Designing a nanobody against methylmalonyl-CoA epimerase

An isoleucine stands out at this site on mitochondrial methylmalonyl-CoA epimerase, offering a binder both a greasy side chain and a stretch of strand backbone for hydrogen bonding. All structures and binding effects here are computed rather than measured, and may be mistaken.

Target sequence: MFHALSPMWRGAAKCWARALPTLSKTSSLPSRFFSEWKLGKLNHIAIATTDVNKAGAFYRDVLGATVSPVQPLPEHGVSVVFVELQNKSKIELLEPLGDTSPIQNFLSKNPGGGVHHICLEVSDIAKAVAHLRKQNVRTLTETTKIGAHGKPVMFLHPKDCNGVLIEIEQE

Starting nanobody: EVQLVESGGGLVQPGRSLTLSCAASGFTVSTSNMGWYRQAPGKQRELVAAIGVGGTYYADSVKGRFTISRDNAKNSIYLQMNSLRPEDTALYYCAANRPLLGITYWGQGTQVTVSS

The predicted pose of the binder on its target:
């Protein structure tokens, strides 16, 4: 815990508690560093919507974000708008495109839209998948697939991920 | 209907080059996630090179030697394989993925054999 000085002590940070946690945080975390791979940054959050232009306008006009033009991806069954964030993470707004969209069932169950999946980067996806399978986390496919960035990707079963659809992507 | 037709495999000596081609029909290459997988006898199929809308990927074993490219006018992708090694001997498959749909389309494969 940060302690612990409350807001009233902004100018009098005399003791020590804040500095000490940084000294101890590296070598005691063997589960954080699975000797052959590590978890990286949040690549993106994918949000399903019935109207990507309206959703994009909220991020652009109300939140002040830079939003891309709509990009149709008919081979993937979606149109996408990218919302750029300052830390290189993105929000991907997805609207169904065509007769067989992968997000249609999600939107039927969530007619107001919602977070469809999160994408986390990993340093070595083959080793990460092997580790996850040893930990009884199911992958949705046997082999890695090619994601939109040309990188290998794998989706994890949401029942093994506390109800969240997680995509992992090779750095 | 989606089809992927590979060509360009063959027998070559170590150190030589080959170019593999994959002609796609039934979909547009320019907006697709595509790549080359290979499978050596007794081994699992592995992704060696990939191209998506936003970039490319190469496995560590082929970086600097293999180059993937796309020709939108011919609706095709290519794998330029330079400095071939006996370890590159495999059946090479062109693939197109739809990860959110859980669909992969595969070609029939083209054999590359690198030996003296």
């Amino acid at each position: 815990m940060f302690h612990a000085l409350s807001p009233m002590w902004r100018g009098a940070a005399k003791c020590w508690a804040r500095a000490l946690p940084t000294l101890s945080k590296t070598s005691s975390l063997p589960s954080r560093f699975f000797s052959e791979w590590k978890l990286g940054k949040l690549n993106h959050i994918a949000i399903a919507t019935t109207d990507v232009n309206k959703a994009g306008a909220f991020y652009r006009d109300v939140l002040g974000a830079t939003v891309s033009p709509v990009q149709p991806l008919p081979e993937h069954g979606v149109s996408v708008v990218f919302v750029e964030l300052q830390n290189k993470s993105k929000i991907e707004l997805l609207e169904p495109l065509g007769d067989t969209s992968p997000i249609q069932n999600f939107l039927s169950k969530n007619p107001g839209g919602g977070v469809h999946h999160i994408c986390l980067e990993v340093s070595d996806i083959a080793k990460a998948v092997a580790h996850l399978r040893k930990q009884n986390v199911r992958t949705l496919t046997e082999t890695t697939k090619i994601g939109a960035h040309g990188k290998p990707v794998m989706f994890l079963h949401p029942k093994d991920c506390n109800g969240v659809l997680i995509e992992i992507e090779q750095e | 209907e989606v089809q992927l037709v590979e060509s360009g495999g063959g027998l070559v000596q170590p150190g030589r080059s080959l170019t593999l081609s994959c002609a796609a029909s039934g979909f547009t290459v320019s907006t697709s996630n595509m790549g080359w997988y290979r499978q050596a006898p007794g081994k699992q199929r592995e992704l060696v090179a990939a191209i998506g809308v936003g970039g490319t990927y190469y496995a560590d074993s082929v970086k600097g030697r293999f180059t993937i490219s796309r020709d939108n006018a011919k609706n095709s992708i290519y794998l330029q394989m330079n400095s071939l090694r006996p370890e590159d001997t495999a059946l090479y498959y062109c693939a197109a993925n739809r990860p959110l749909l859980g669909i992969t389309y595969w070609g029939q494969g083209t054999q590359v054999t690198v030996s003296s």

Residues are numbered sequentially along each chain, without an antibody scheme. The isoleucine is the target's Ile146, which the binder surrounds with Asn33, Leu47, Ala50 and Asn97. The binder's CDR1 and CDR3 loops also reach a short target helix bearing Glu75 and His76. Each round mutates the best design so far and is compared with it.

1. What does p.Thr31Ile/p.Gly52Arg do? Binder Thr31, in CDR1, makes a backbone hydrogen bond to target His76, while Gly52, in CDR2, grazes target Gly147, Ala148 and Gly150. The variant is predicted to bind worse and is dropped. Arg52 bonds to the backbone of target His149, but the pose shifts, and hydrogen bonds from binder positions 28, 31 and 33 are lost. Making room for arginine may cost more than the new contacts repay.

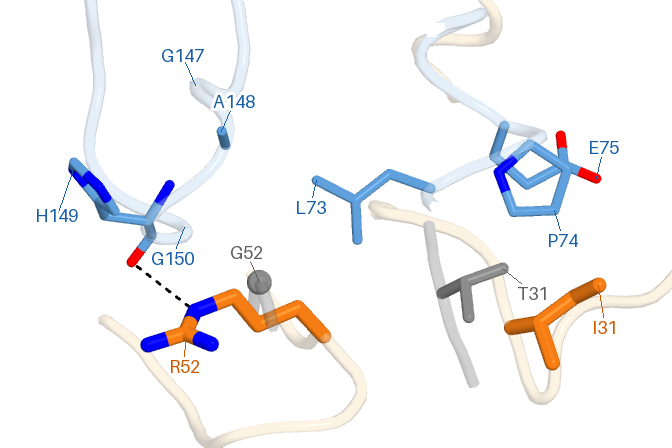
The p.Thr31Ile/p.Gly52Arg mutations, with old side chains gray, new ones orange and target residues, including Glu75, His149 and Gly150, blue. In every panel, a dashed line is a polar contact in that particular model; the text goes by what most predictions agree on, which may be fewer bonds.

2. How does p.Ser32Thr/p.Asn33Leu fare in CDR1? Ser32 only skims the target helix, whereas Asn33 hydrogen-bonds to the backbone of target Ile146 and Gly147. The predicted effect is strongly negative, so the starting design stays. No reliable pose emerges, plausibly because leucine cannot make the amide's hydrogen bonds.

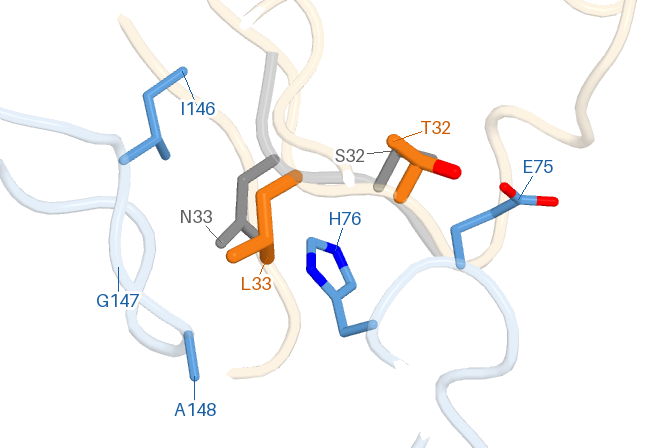
The p.Ser32Thr/p.Asn33Leu pair near target His76, Ile146 and Gly147.

3. What follows from p.Phe27Asn/p.Gly55Thr? Phe27 of CDR1 rests against target Glu75, and Gly55 of CDR2 brushes target Ala148 to Gly150. By the model, this variant is far less likely to bind, and it is set aside. It cannot be placed with confidence, but a branched side chain may disturb a loop shape that needs glycine.

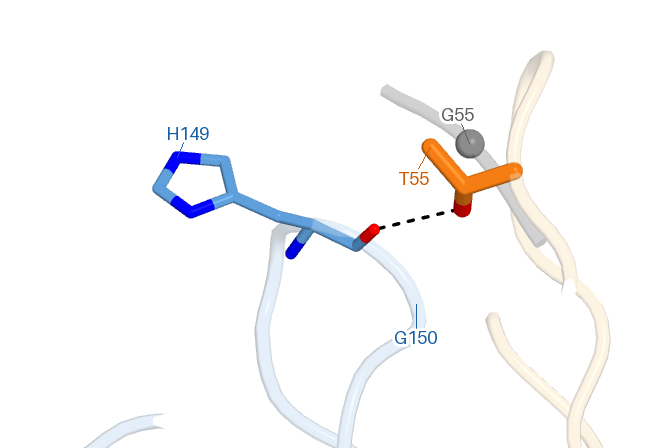
The p.Gly55Thr mutation beside target His149 and Gly150.

4. What happens with p.Gly54Leu/p.Asn97Phe? Gly54, in CDR2, pairs backbone to backbone with target Ala148. Asn97, in CDR3, touches target Lys145 and Ile146 and bonds to the latter's backbone. The pair is predicted to bind far better and is carried forward. Leu54 keeps its backbone bond and adds packing against target Phe82, Ala148 and His149. Phe97 retains both neighbours but gives up the hydrogen bond. Covering the nonpolar surface near Phe82 is a likely benefit, though neither mutation is tested alone.

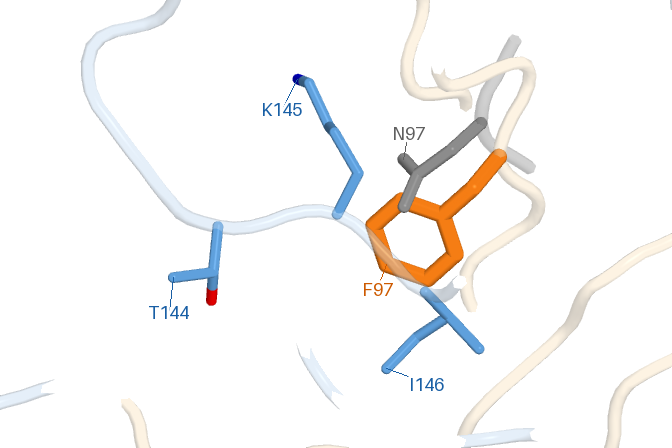
The p.Asn97Phe mutation with target Thr144, Lys145 and Ile146.

5. What is the effect of p.Tyr57Val/p.Arg98His? Tyr57 of CDR2 lies against target Lys151, Pro152 and Gln170, and Arg98 of CDR3 holds target Glu75 through a salt bridge and a hydrogen bond. The change is predicted to be severely damaging and is not kept. The model finds no dependable pose, perhaps because both shorter side chains fail to reach their partners.

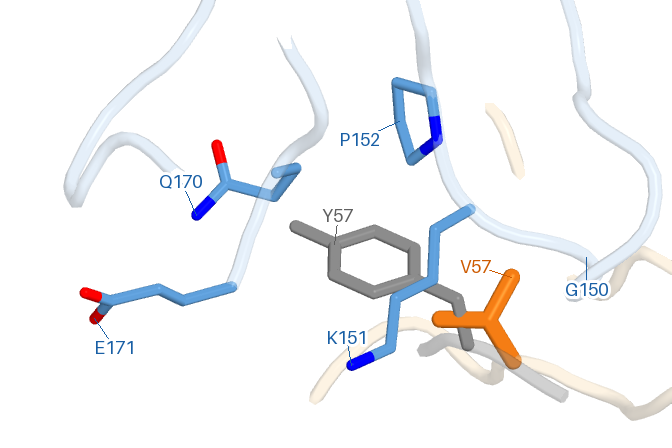
The p.Tyr57Val mutation near target Lys151, Pro152 and Gln170.

6. How about p.Tyr57Asn/p.Phe97Tyr? Binder Tyr57 still covers the same patch, and Phe97 leans on target Lys145 and Ile146. The predicted effect is negative, leaving the round 4 design in place. Asn57 bonds to the backbone of target Gly150 but lets go of Pro152 and Gln170, while Tyr97 and framework Leu47 both lose target Ile146. The polar gain probably does not offset the lost packing.

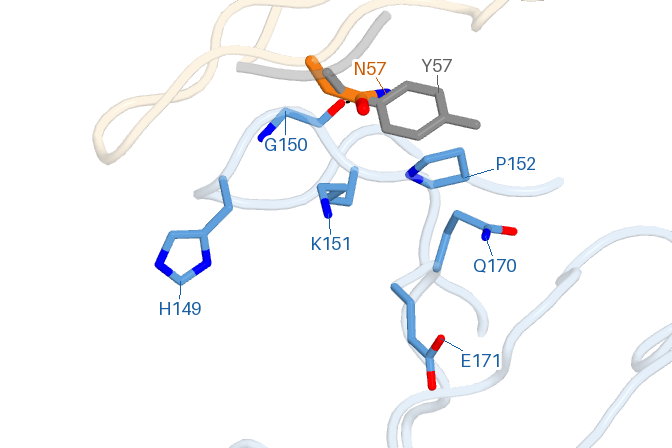
The p.Tyr57Asn mutation alongside target Gly150, Lys151 and Pro152.

7. Where does p.Leu54Arg/p.Leu100Tyr lead? Binder Leu54 sits against target Phe82, Ala148 and His149, and Leu100 of CDR3 against target Pro102 and Phe155. Binding is predicted to be far worse, and the pair is discarded. Without a trustworthy pose the cause is uncertain, but a charge or a bulkier ring may fit poorly on these largely nonpolar patches.

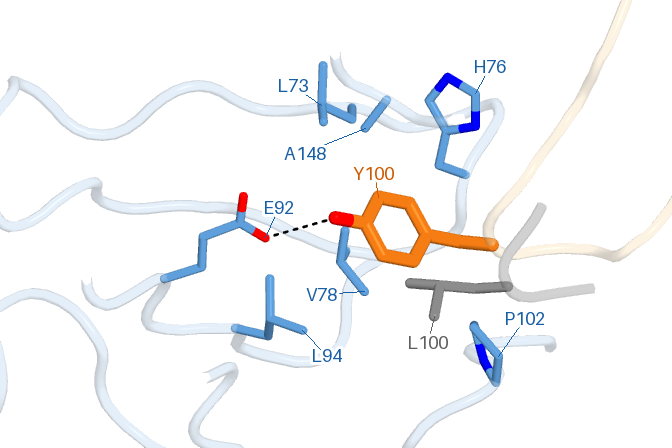
The p.Leu100Tyr mutation among target His76, Val78, Leu94 and Pro102.

8. What comes of p.Asn33Arg/p.Gly52Arg? Binder Asn33 bonds to the backbone of target Ile146 and Gly147, and Gly52 lightly meets the adjoining stretch. The model makes this variant much less likely to bind, so it goes no further. No convincing complex forms. Two long, positive side chains probably crowd each other and the target strand.

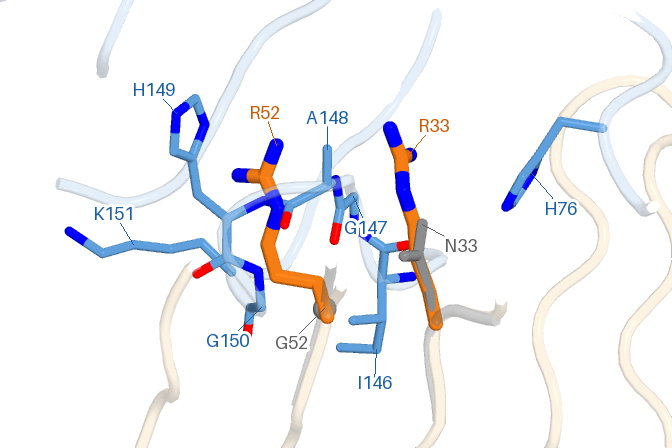
The p.Asn33Arg/p.Gly52Arg variant laid onto the earlier design's pose, with target Ile146, Gly147 and His149.

9. What does p.Phe97Asp/p.Thr104Asp do in CDR3? Phe97 contacts target Lys145 and Ile146, and Thr104 hydrogen-bonds to that lysine. The pair is predicted to be advantageous and joins the best design so far. Asp104 forms a salt bridge with Lys145, while Asp97 keeps both contacts and bonds to the Ile146 backbone, as asparagine did. Negative charge seems to suit the lysine's surroundings, and a ring at binder position 97 appears unnecessary.

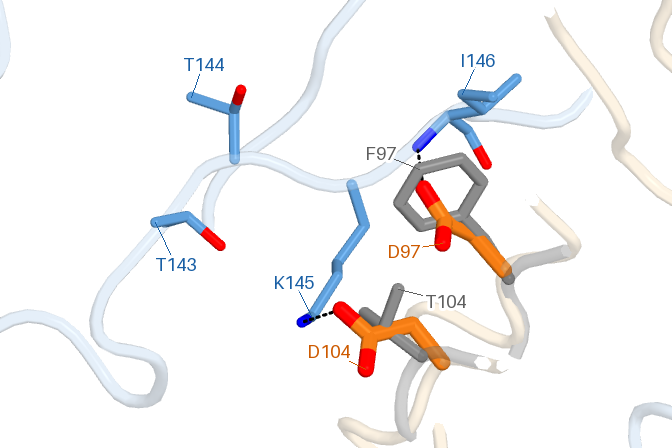
The p.Phe97Asp/p.Thr104Asp pair beside target Thr144, Lys145 and Ile146.

10. How does the design respond to p.Asn33Trp/p.Gly55Phe? Binder Asn33 still holds the target strand, and Gly55 is in faint contact with target Ala148 to Gly150. A large negative effect is predicted, and neither mutation stays. The pose is unresolved. Large rings may not fit so close to the target backbone, and tryptophan lacks the bonding amide.

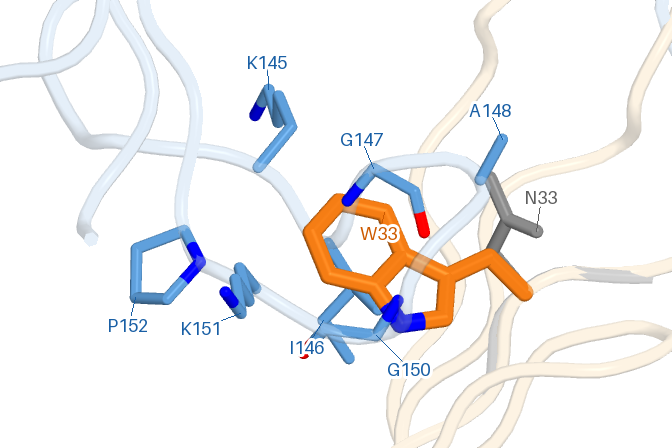
The p.Asn33Trp mutation laid onto the earlier design's pose, near target Ile146, Gly147 and Ala148.

11. What changes with p.Leu54Tyr/p.Leu101Ser? Binder Leu54 covers target Phe82, Ala148 and His149, while Leu101 of CDR3 touches target His76 and Pro102. This variant is predicted to bind better, and both mutations are kept. Tyr54 preserves the leucine's contacts and adds a hydrogen bond to target Gln71. Ser101 hardly reaches Pro102, but binder Leu100 gains target Val78. A ring with a polar tip plausibly suits position 54, although the serine may contribute too.

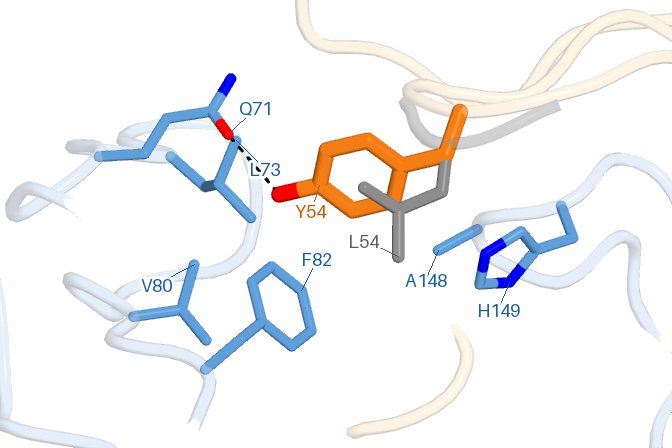
The p.Leu54Tyr mutation with target Gln71, Phe82, Ala148 and His149.

12. What results from p.Ala50Tyr/p.Ser101Gly? Ala50 of CDR2 meets target Ile146 and Gly150, and binder Ser101 just grazes target Pro102. The pair is predicted to be highly damaging and is left behind. No pose is credible. Tyrosine may be too large for the alanine's place, and glycine may loosen CDR3.

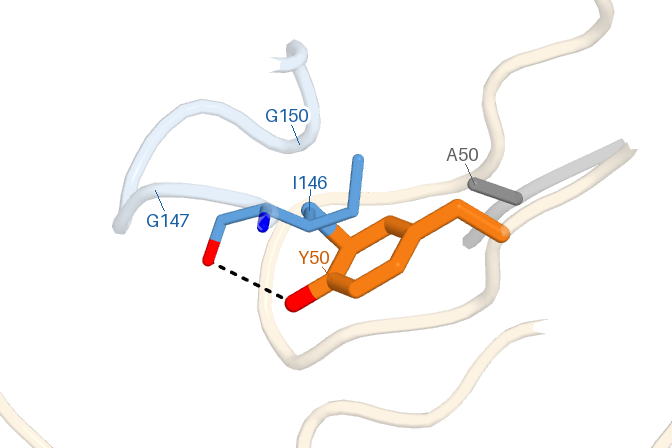
The p.Ala50Tyr mutation next to target Ile146, Gly147 and Gly150.

13. How does p.Phe27Met/p.Thr56Leu compare? Binder Phe27 lies on target Glu75, and Thr56 of CDR2 shares a backbone hydrogen bond with target His149. The mutations are predicted to be tolerated, with binding about unchanged, and are not adopted. Both contacts fade, while binder Thr28 gains a hydrogen bond to Glu75, which may compensate.

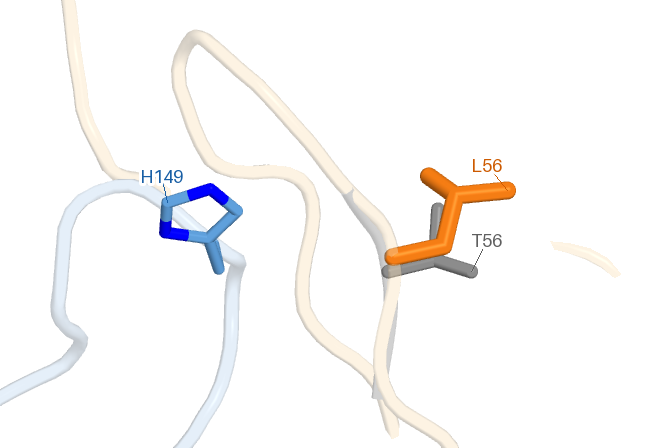
The p.Thr56Leu mutation beside target His149.

14. What about p.Tyr54Ile/p.Pro99Trp? Binder Tyr54 reaches target Gln71 and Phe82, and Pro99 of CDR3 adjoins target Lys145 and Val153. The variant is predicted to bind far worse, so the round 11 design stands. Trp99 meets a broad surface including target Val78, Leu94, His116 and Phe155, yet Ile54 loses Gln71 and binder Arg98 loses its bond to the Glu75 backbone. Those losses, or a CDR3 no longer stiffened by proline, may outweigh the added packing.

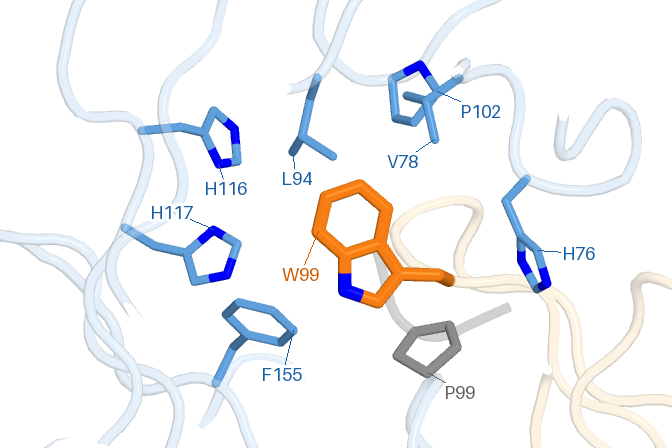
The p.Pro99Trp mutation among target His76, Val78, Leu94, His116 and Phe155.

15. What does p.Gly55Ala/p.Ser101Val bring? Binder Gly55 skims target Ala148 to Gly150, and Ser101 skims target Pro102. By the model, binding becomes far less likely, and the pair is dropped. Ala55 now presses on target His149 and Val101 on His76 and Pro102, but binder Thr56 loses its backbone bond, and Phe27 and Thr31 lose contacts with target Glu75. Even a methyl group may distort CDR2, though the contacts do not fully explain so large an effect.

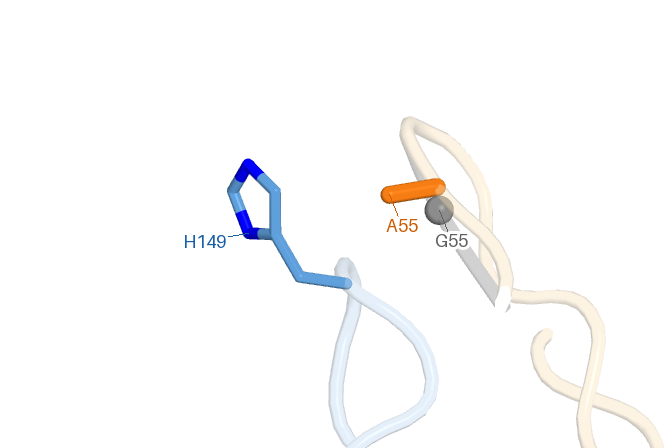
The p.Gly55Ala mutation next to target His149.

The best design overall comes from round 11. It differs from the start by p.Gly54Tyr/p.Asn97Asp/p.Leu101Ser/p.Thr104Asp and is predicted to bind far better.

Final nanobody: EVQLVESGGGLVQPGRSLTLSCAASGFTVSTSNMGWYRQAPGKQRELVAAIGVYGTYYADSVKGRFTISRDNAKNSIYLQMNSLRPEDTALYYCAADRPLSGIDYWGQGTQVTVSS

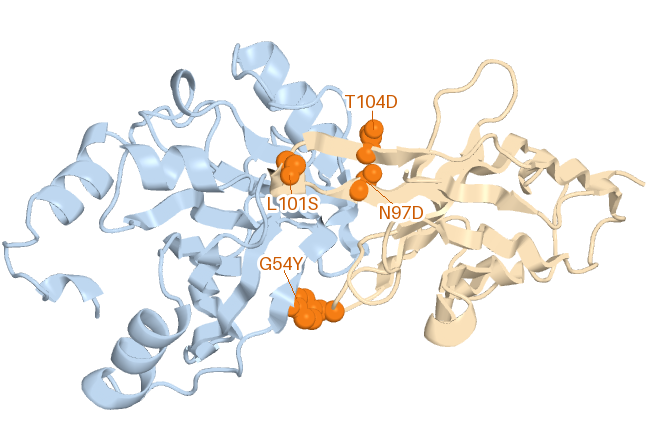
The whole final complex, with the target pale blue, the binder pale orange and side chains that differ from the start as orange spheres.

What does this target want from a binder? Since mutations come in pairs, each position's preference is an inference. The predictions favor hydrogen bonds to the target backbone from Ile146 to Ala148, supplied by the binder's Asn33 and Asp97 side chains and its backbone at 53 and 54. They favor leucine or tyrosine at binder position 54 against target Phe82, with tyrosine also reaching Gln71, and aspartates at 97 and 104 around target Lys145. They also favor keeping binder Tyr57 on target Lys151 and Pro152, Arg98 on target Glu75, and Pro99 and Leu100 on the neighbouring nonpolar surface. A small serine suffices at 101.

The predictions argue against larger side chains at binder positions 33, 50 and 52, and against replacing Gly55, even with alanine. Extra packing, such as tryptophan offers at 99, is no assurance of better predicted binding when other parts of the interface give way.